A phenylalanine midway along the target's C-terminal helical stretch lay at the heart of the site, with other aromatic side chains on either side. The target was an ArnR1-like winged helix-turn-helix domain-containing protein from a Candidatus Woesearchaeota archaeon, and the binder was a helical minibinder of 82 residues. All structures and binding effects described here came from computation rather than measurement.

Target sequence: MKQRRSREEVIHDMLFAIQQKGGAIKPTHLLYKANLSHDALQRYLEDLIKAGLVAEEKVKGGRKNFVLQESGYHFLEQYKKFKEFSDAFGI

Starting binder sequence: MSEEEKKRLKEFIEILLELLQFFSPEEFKNQVKILFKFFGKFGIVTEEEVKIFFNYLDSKFEDSPKSKEEILKFLLKLVEKN

Modelled complex:
Amino acid sequence: MKQRRSREEVIHDMLFAIQQKGGAIKPTHLLYKANLSHDALQRYLEDLIKAGLVAEEKVKGGRKNFVLQESGYHFLEQYKKFKEFSDAFGI
Amino acid sequence: MSEEEKKRLKEFIEILLELLQFFSPEEFKNQVKILFKFFGKFGIVTEEEVKIFFNYLDSKFEDSPKSKEEILKFLLKLVEKN
């Protein structure tokens, strides 16, 4: 059976990828790092931007990057605690 | 239940409250089921109450931020009372 990530796992992987690039990432790099189809990436990004975890930033040449927001860093911190608690409860 | 265990459970439920909108319905239900099993283990609820709660989650739970919040606040109250 195929192993599909849950919604929160995909969100974590996307935000983590941005953090690992120093807080900003190119769209093509995020697509590769998140292991998503182009359509799925767009849907998740729309949700993350609406929730304030990610923002778009225009850079020179008309290109854009995705930038991790303060709430996105907070999500990663809280998600790490969630995983630590989940592991500690022996689940 | 020790004061440390109570504090840890409360903290975990509070983290879930902050993250609830990002969890899939399936993962949210899994986490709540895990918590309620611990409540049974600590004697906060009976084994029959665990079964009733699991049936509710599997059959009647409506996936909404409000429903998730209500469940988590209910669990917080149970921890605080015990």

The binder's first helix initially ran along target Phe75, Phe82, Phe85 and Phe89, with the following loop and second helix adding further contacts. Each design was made from, and compared with, the parent sequence, meaning the best one found up to that point.

The first design was I15Y+L19H+Q31M. In the first helix, Ile15 had packed against target Lys81, Phe82 and Phe85, and Leu19 against Phe75 and Gln78; Gln31, in the second, had touched Phe82. Relative to the parent sequence, predicted affinity fell sharply. No reliable bound arrangement emerged. A bulky tyrosine and a polar histidine may have fitted the aromatic surface poorly, but the mutations were not separated.

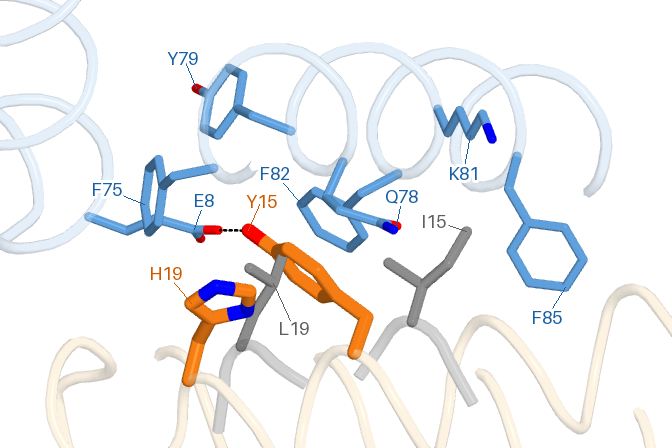
I15Y and L19H near target Phe75, Gln78, Lys81, Phe82 and Phe85, with old side chains in gray, new ones in orange and target residues in blue. Here and below, any dashes link polar atoms that lie close in one sampled model; the text counts only contacts that most of the models share.

In R8A+I15V+I34K, Arg8 had rested on target Phe85, Ile15 on Lys81, Phe82 and Phe85, and Ile34 had lacked a steady contact. Binding was expected to be stronger than the parent's, and all three mutations were carried forward. Ala8 touched target Phe89, Val15 lay against Gln78, Lys81 and Phe82, and Lys34 reached Ile91. Binder Glu27 also gained target Ser6, while the Ser24 backbone lost its hydrogen bond to target Glu8. Smaller side chains may have let the first helix settle better, though no single mutation could be credited.

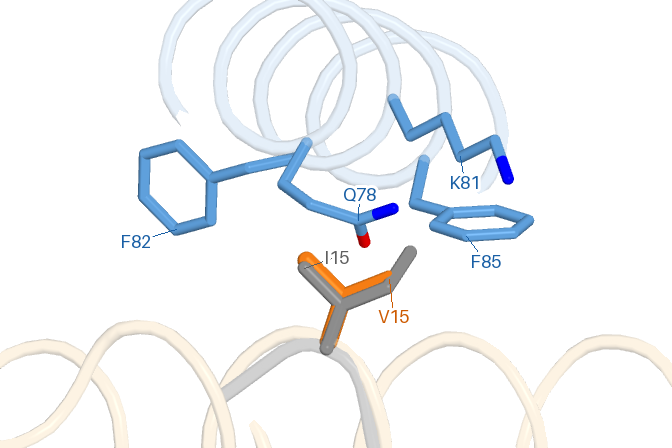
I15V with target Gln78, Lys81, Phe82 and Phe85.

E11F replaced a first-helix glutamate that had leaned on target Phe85. The binder's modelled hold loosened greatly. The new ring touched target Lys81 and Phe85, but binder Leu9 lost Phe89 and Val15 lost Lys81. The added bulk probably displaced neighboring side chains, so an aromatic residue did not necessarily suit an aromatic surface.

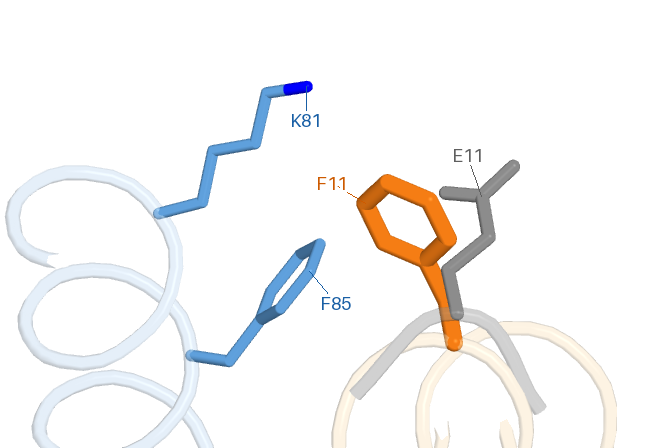
E11F with target Lys81 and Phe85.

F23V was examined next, at a loop residue that had contacted target Glu8 and Phe82. Predicted binding was diminished. Val23 only grazed Glu8 and no longer reached Phe82. The binder's Ser24 regained its backbone hydrogen bond, but Glu27 lost target Ser6 and Lys34 lost Ile91. Valine was apparently too short to span the gap that the ring had filled.

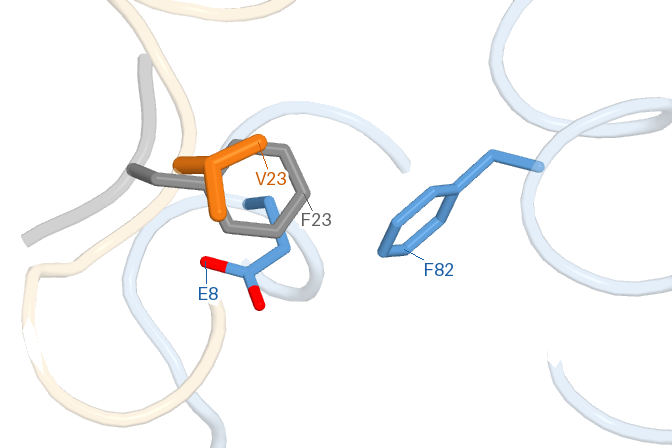
F23V with target Glu8 and Phe82.

L9Q altered a leucine early in the first helix that had packed against target Phe89. It was predicted to weaken binding severely. Gln9 made only marginal contact with the ring, suggesting that this end of the interface needed a nonpolar cover that an amide could not supply.

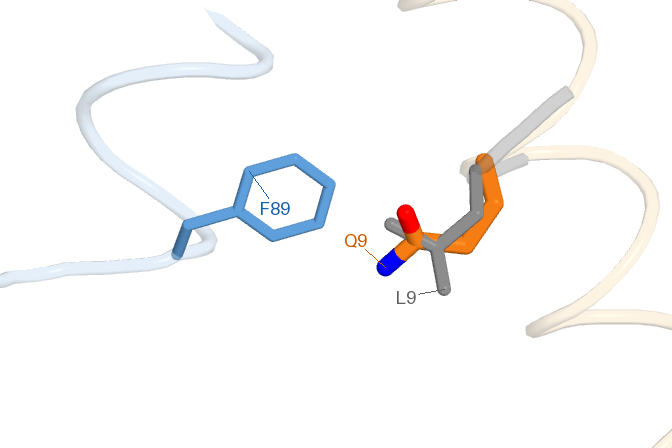
L9Q with target Phe89.

In L16V+E18R+F38Y, Leu16 had touched target Phe82, Glu18 had hydrogen-bonded to His74 and lain against Gln78, and Phe38 had contacted Phe89 and Ile91. The design was expected to underperform the parent sequence. Val16 and Tyr38 kept the same partners, whereas Arg18 hydrogen-bonded to Gln78 instead of His74. Losing the carboxylate's bond to histidine was one plausible cost, although the other mutations may have contributed.

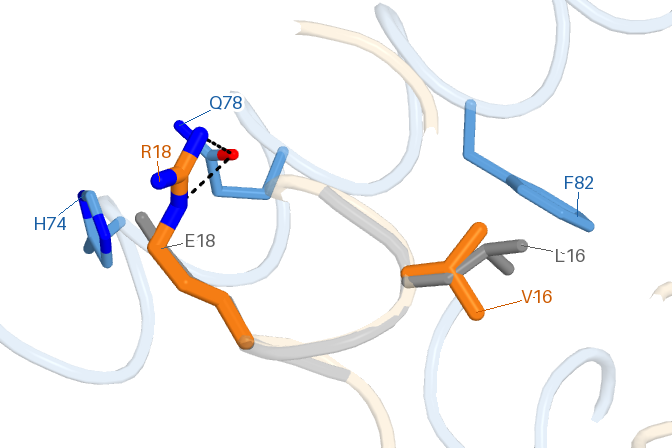
E18R and L16V with target His74, Gln78 and Phe82.

F38L changed only the second-helix residue that had contacted target Phe89 and Ile91. Against the parent baseline, it raised predicted affinity and was retained. Leu38 stayed on Phe89 but gave up Ile91. The contacts did not explain the gain; a smaller, still nonpolar side chain may simply have fitted more comfortably.

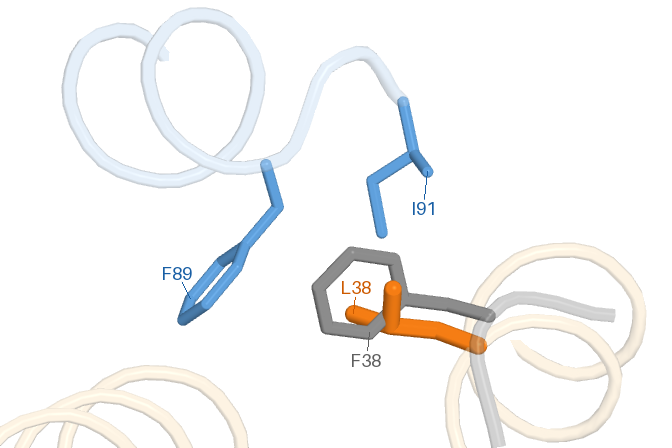
F38L with target Phe89 and Ile91.

E11V+F12W+F22V altered both ends of the first helix's binding face. Glu11 had touched target Phe85, Phe12 had nestled among Phe82, Phe85 and Ile91, and Phe22 had sat against Ile11, Ala51, Leu53 and Phe75. Binding was expected to be much weaker than the parent's. The complex could not be modelled with confidence. Enlarging one well-packed ring while removing another may have spoiled the fit, but individual effects were unresolved.

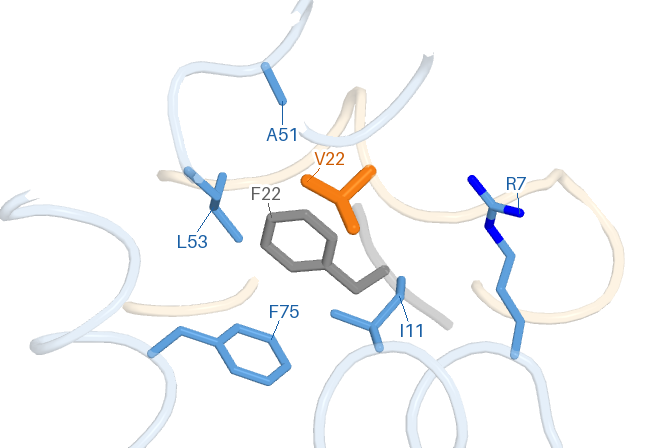
F22V with target Arg7, Ile11, Ala51, Leu53 and Phe75.

F54S+L57I+K66E involved third- and fourth-helix residues without stable target contacts. The modelled hold was essentially unchanged, and the parent sequence was kept. The new residues also stayed clear of the target, which probably accounted for their tolerance, although binder Val15 lost a contact it had made with target Phe85 in the parent.

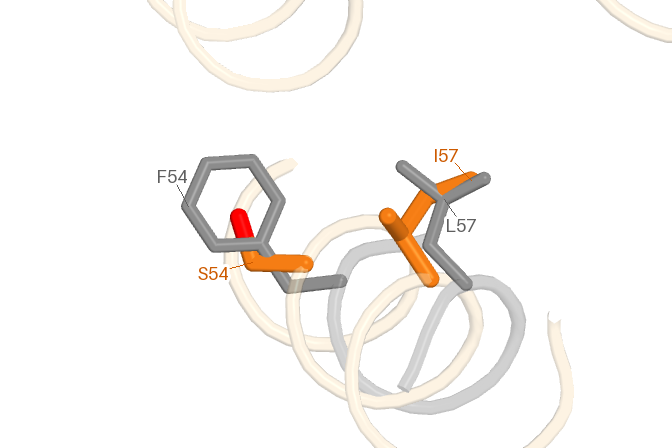
F54S and L57I, with no target residue close enough to be drawn.

L38E was then examined, replacing the leucine that lay on target Phe89. Predicted binding was greatly diminished. Glu38 touched Ile91 but left Phe89. Since phenylalanine and leucine had both been accommodated here, the likely problem was a carboxylate, costly to strip of water, placed beside nonpolar side chains.

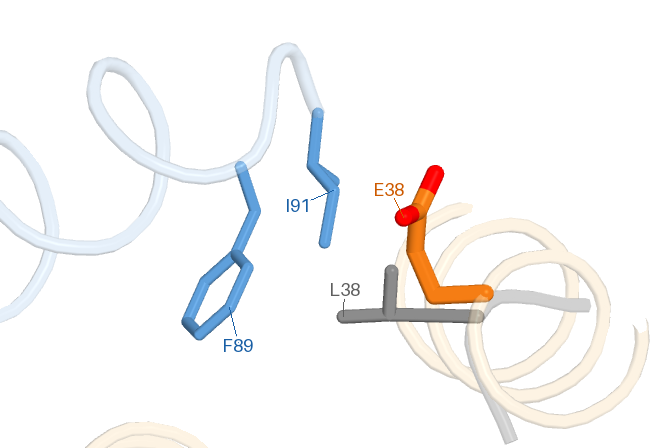
L38E with target Phe89 and Ile91.

I13S changed a first-helix residue with no steady target contact. It was predicted to weaken binding. Ser13 made no lasting contact either; binder Glu18 gained a hydrogen bond to target Gln78, and Val15 lost Phe85. The effect was presumably indirect, perhaps because isoleucine had supported the binder's own packing and serine is a poorer helix former.

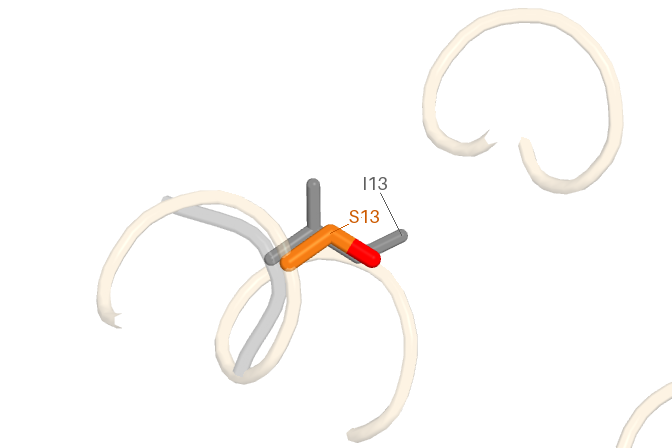
I13S, with no target residue near enough to show.

In F22W+E27F+L35R, Phe22 had contacted target Ile11, Ala51, Leu53 and Phe75, Glu27 had touched Ser6 close to the like-charged Glu8, and Leu35 had brushed Ile91. The design was expected to fall far short of the parent sequence. Its placement on the target was uncertain. Tryptophan may have overfilled the pocket, or arginine disturbed nonpolar packing, and any benefit from removing the charge near Glu8 could not be seen.

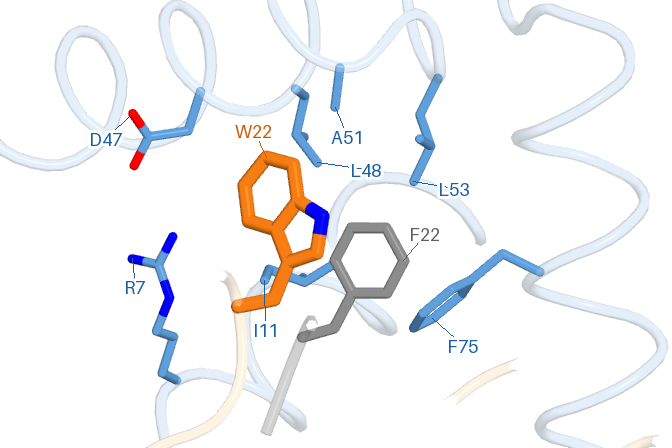
F22W with target Arg7, Ile11, Asp47, Leu48, Ala51, Leu53 and Phe75.

L20A+K41R+F54S changed one residue in each of the first three helices, none in steady contact with the target. Predicted affinity rose above the parent's, and this design became the parent sequence. The new residues formed no stable contacts, and binder Ala8 lost target Phe89, so the interface offered no explanation. F54S had also appeared in a neutral combination, but none of these mutations was tested alone.

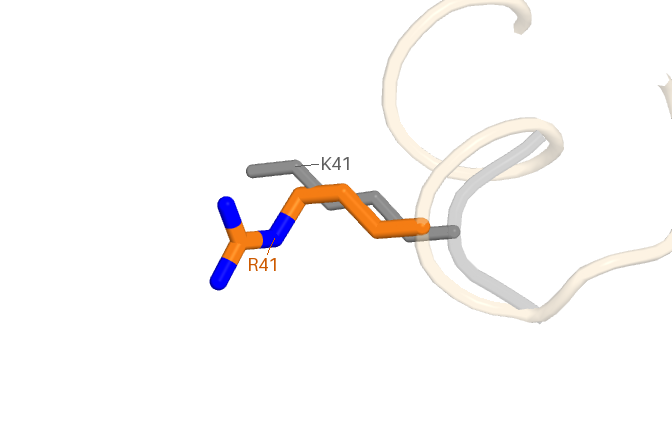
K41R, with no target residue close enough to be drawn.

In I13S+G40Y+F42K, Ile13 and Gly40 had made no regular target contact, while Phe42, in the second helix, had packed against target Phe89. Weaker binding than the parent's was expected. None of the new residues engaged the target steadily. Elsewhere, binder Ala8 gained Phe89, Leu38 gained Ile91, and the Phe22 backbone hydrogen-bonded to target Arg7. Losing the ring at position 42 may have mattered, but I13S had already been unfavorable alone.

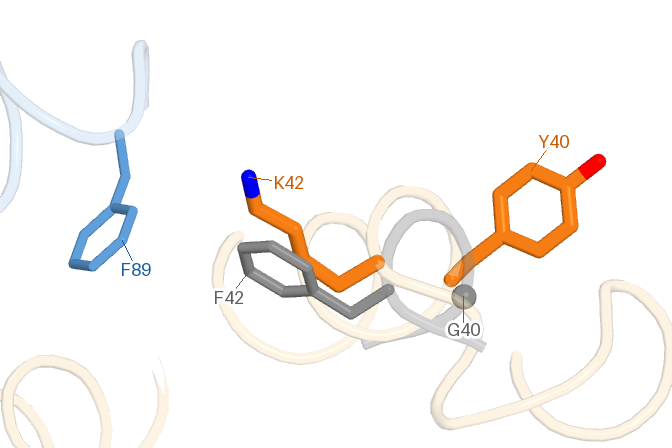
F42K and G40Y with target Phe89.

L16Y+F22L+S24N replaced Leu16, which had rested on target Phe82, Phe22, which had contacted Ile11, Leu53 and Phe75, and Ser24, which had skimmed Arg7 and Glu8. The modelled hold loosened markedly. Tyr16 and Asn24 kept their predecessors' partners. Leu22 retained Phe75 and made a backbone hydrogen bond to Arg7, but lost Ile11 and Leu53. Binder Phe12 also traded target Phe89 for Ser86, and Ala8 gained Phe89. An underfilled pocket was a plausible cause, as was crowding by the tyrosine.

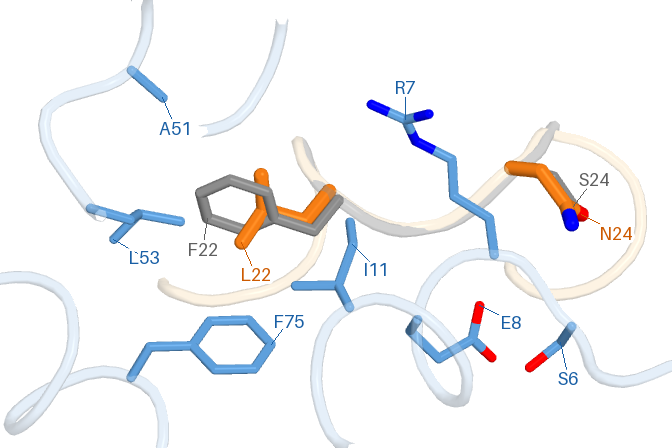
F22L and S24N with target Ser6, Arg7, Glu8, Ile11, Ala51, Leu53 and Phe75.

L9I+F12L+F23V was examined next. Leu9 had touched target Phe89, Phe12 had contacted Phe82, Phe85, Phe89 and Ile91, and Phe23 had spanned Glu8 and Phe82. Predicted binding was strongly diminished. Ile9 kept Phe89, but Leu12 reached only Phe82 and Phe85, and Val23 only Glu8. Binder Phe42 lost Phe89 as Ala8 gained it, and Glu27 lost Ser6. The shorter reach of Leu12 probably compounded the penalty already seen with F23V.

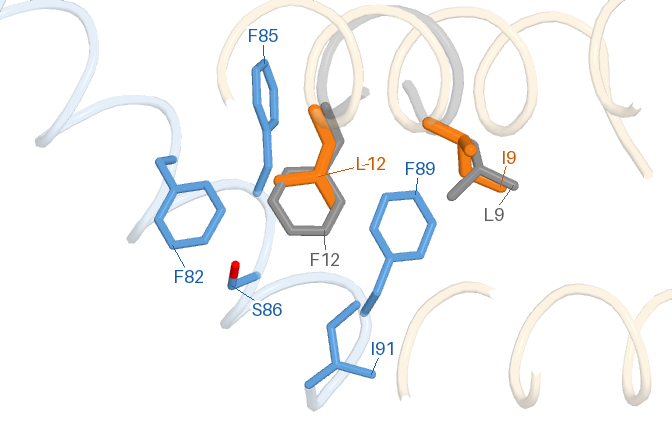
F12L and L9I with target Phe82, Phe85, Ser86, Phe89 and Ile91.

F12L+E18I+F23Y changed the same two rings, seated around target Phe82, along with Glu18, which had hydrogen-bonded to target His74 and Gln78. It was predicted to weaken binding severely. Leu12 lost Ile91, Ile18 touched His74 and Gln78 without hydrogen bonding, and Tyr23 kept Glu8 but lost Phe82. The binder's Ala8 contact with Phe89 and Phe22 backbone bond to Arg7 reappeared. Both polar and aromatic contacts had been given up, and either loss could have been responsible.

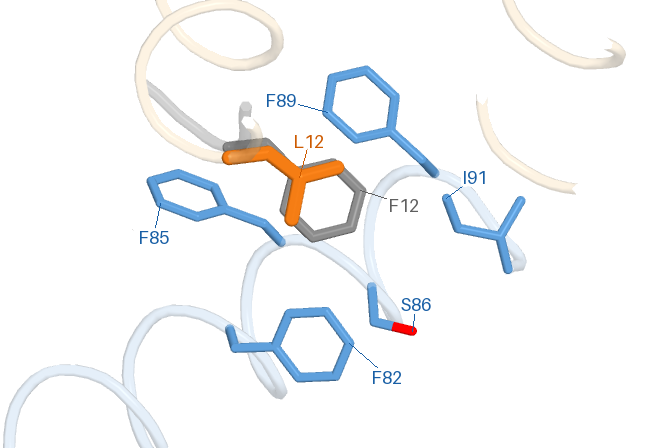
F12L with target Phe82, Phe85, Ser86, Phe89 and Ile91.

Q31I+K34M+L35W lay in the second helix, where Gln31 had touched target Phe82, Lys34 had packed against Ile91, and Leu35 had grazed it. The design was expected to underperform the parent sequence by a wide margin. Ile31 kept Phe82, and both Met34 and Trp35 packed against Ile91. Binder Phe12, however, exchanged Ile91 for Ser86, while Ala8 gained Phe89. The added nonpolar bulk may have crowded the target's C terminus away from Phe12.

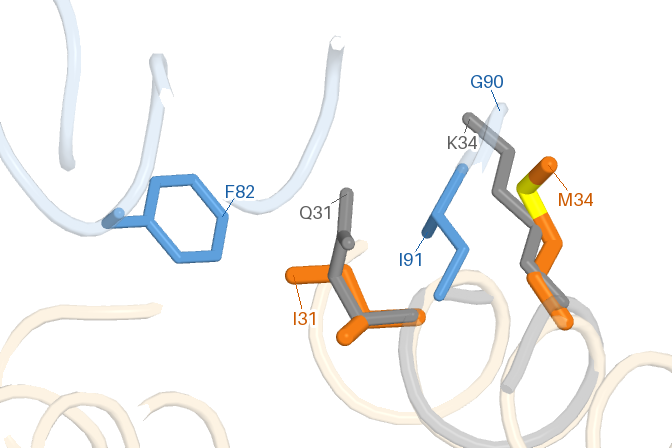
K34M and Q31I with target Phe82, Gly90 and Ile91.

K60N changed a third-helix lysine with no stable target contact. Predicted affinity remained at about the parent's level, and the mutation was not adopted. Asn60 also stayed away from the target, consistent with a tolerant position, though the binder's Phe22 backbone gained a hydrogen bond to target Arg7.

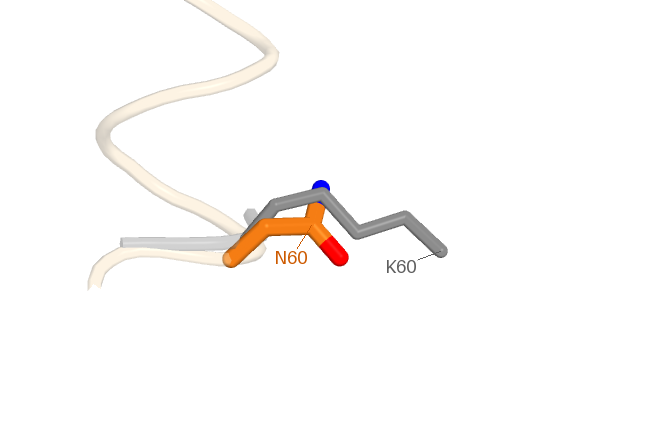
K60N, with no target residue near enough to show.

The best design overall carried R8A+I15V+L20A+I34K+F38L+K41R+F54S. It was predicted to bind far better than the starting sequence, through a confidently modelled interface.

Final binder sequence: MSEEEKKALKEFIEVLLELAQFFSPEEFKNQVKKLFKLFGRFGIVTEEEVKIFSNYLDSKFEDSPKSKEEILKFLLKLVEKN

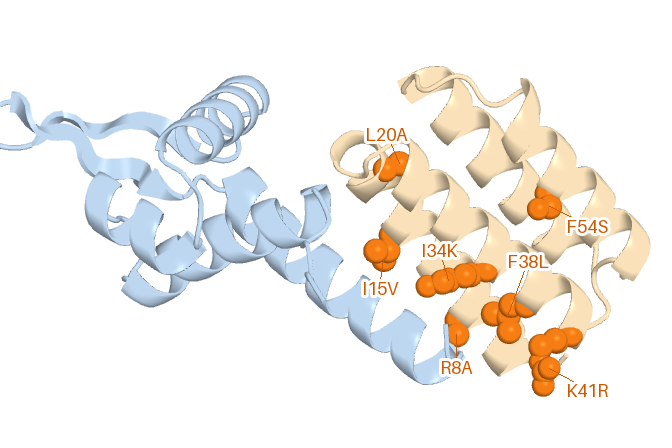
The whole final complex, with the target in pale blue, the binder in pale orange and side chains that differ from the start as orange spheres.

The predictions favored a binder that covered the target's aromatic surface with closely fitted nonpolar side chains. At one end, target Phe89 was best served by leucines at binder positions 9 and 38, with Phe42 alongside. In the middle, binder Phe12 lay across target Phe82, Phe85, Phe89 and Ile91, while Val15, Leu16, Leu19, Phe23 and Gln31 also gathered around Phe82. At the other end, binder Phe22 occupied the pocket formed by target Ile11, Leu53 and Phe75, and Glu18 supplied hydrogen bonds to target His74 and Gln78. Support for keeping Leu9, Phe23 and Leu38 came from single mutations, whereas Phe12, Glu18 and Phe22 were changed only in combinations, all predicted to be unfavorable.

The models disfavored polar or charged side chains at binder positions 9 and 38, valine in place of the ring at 23, phenylalanine at 11, and serine in place of Ile13, even though that residue made no steady target contact. Combinations that introduced tryptophan at the interface also fared badly in the predictions. Overall, the favored side chains were those of matching size and polarity, and extra bulk or additional contacts did not reliably improve computed binding.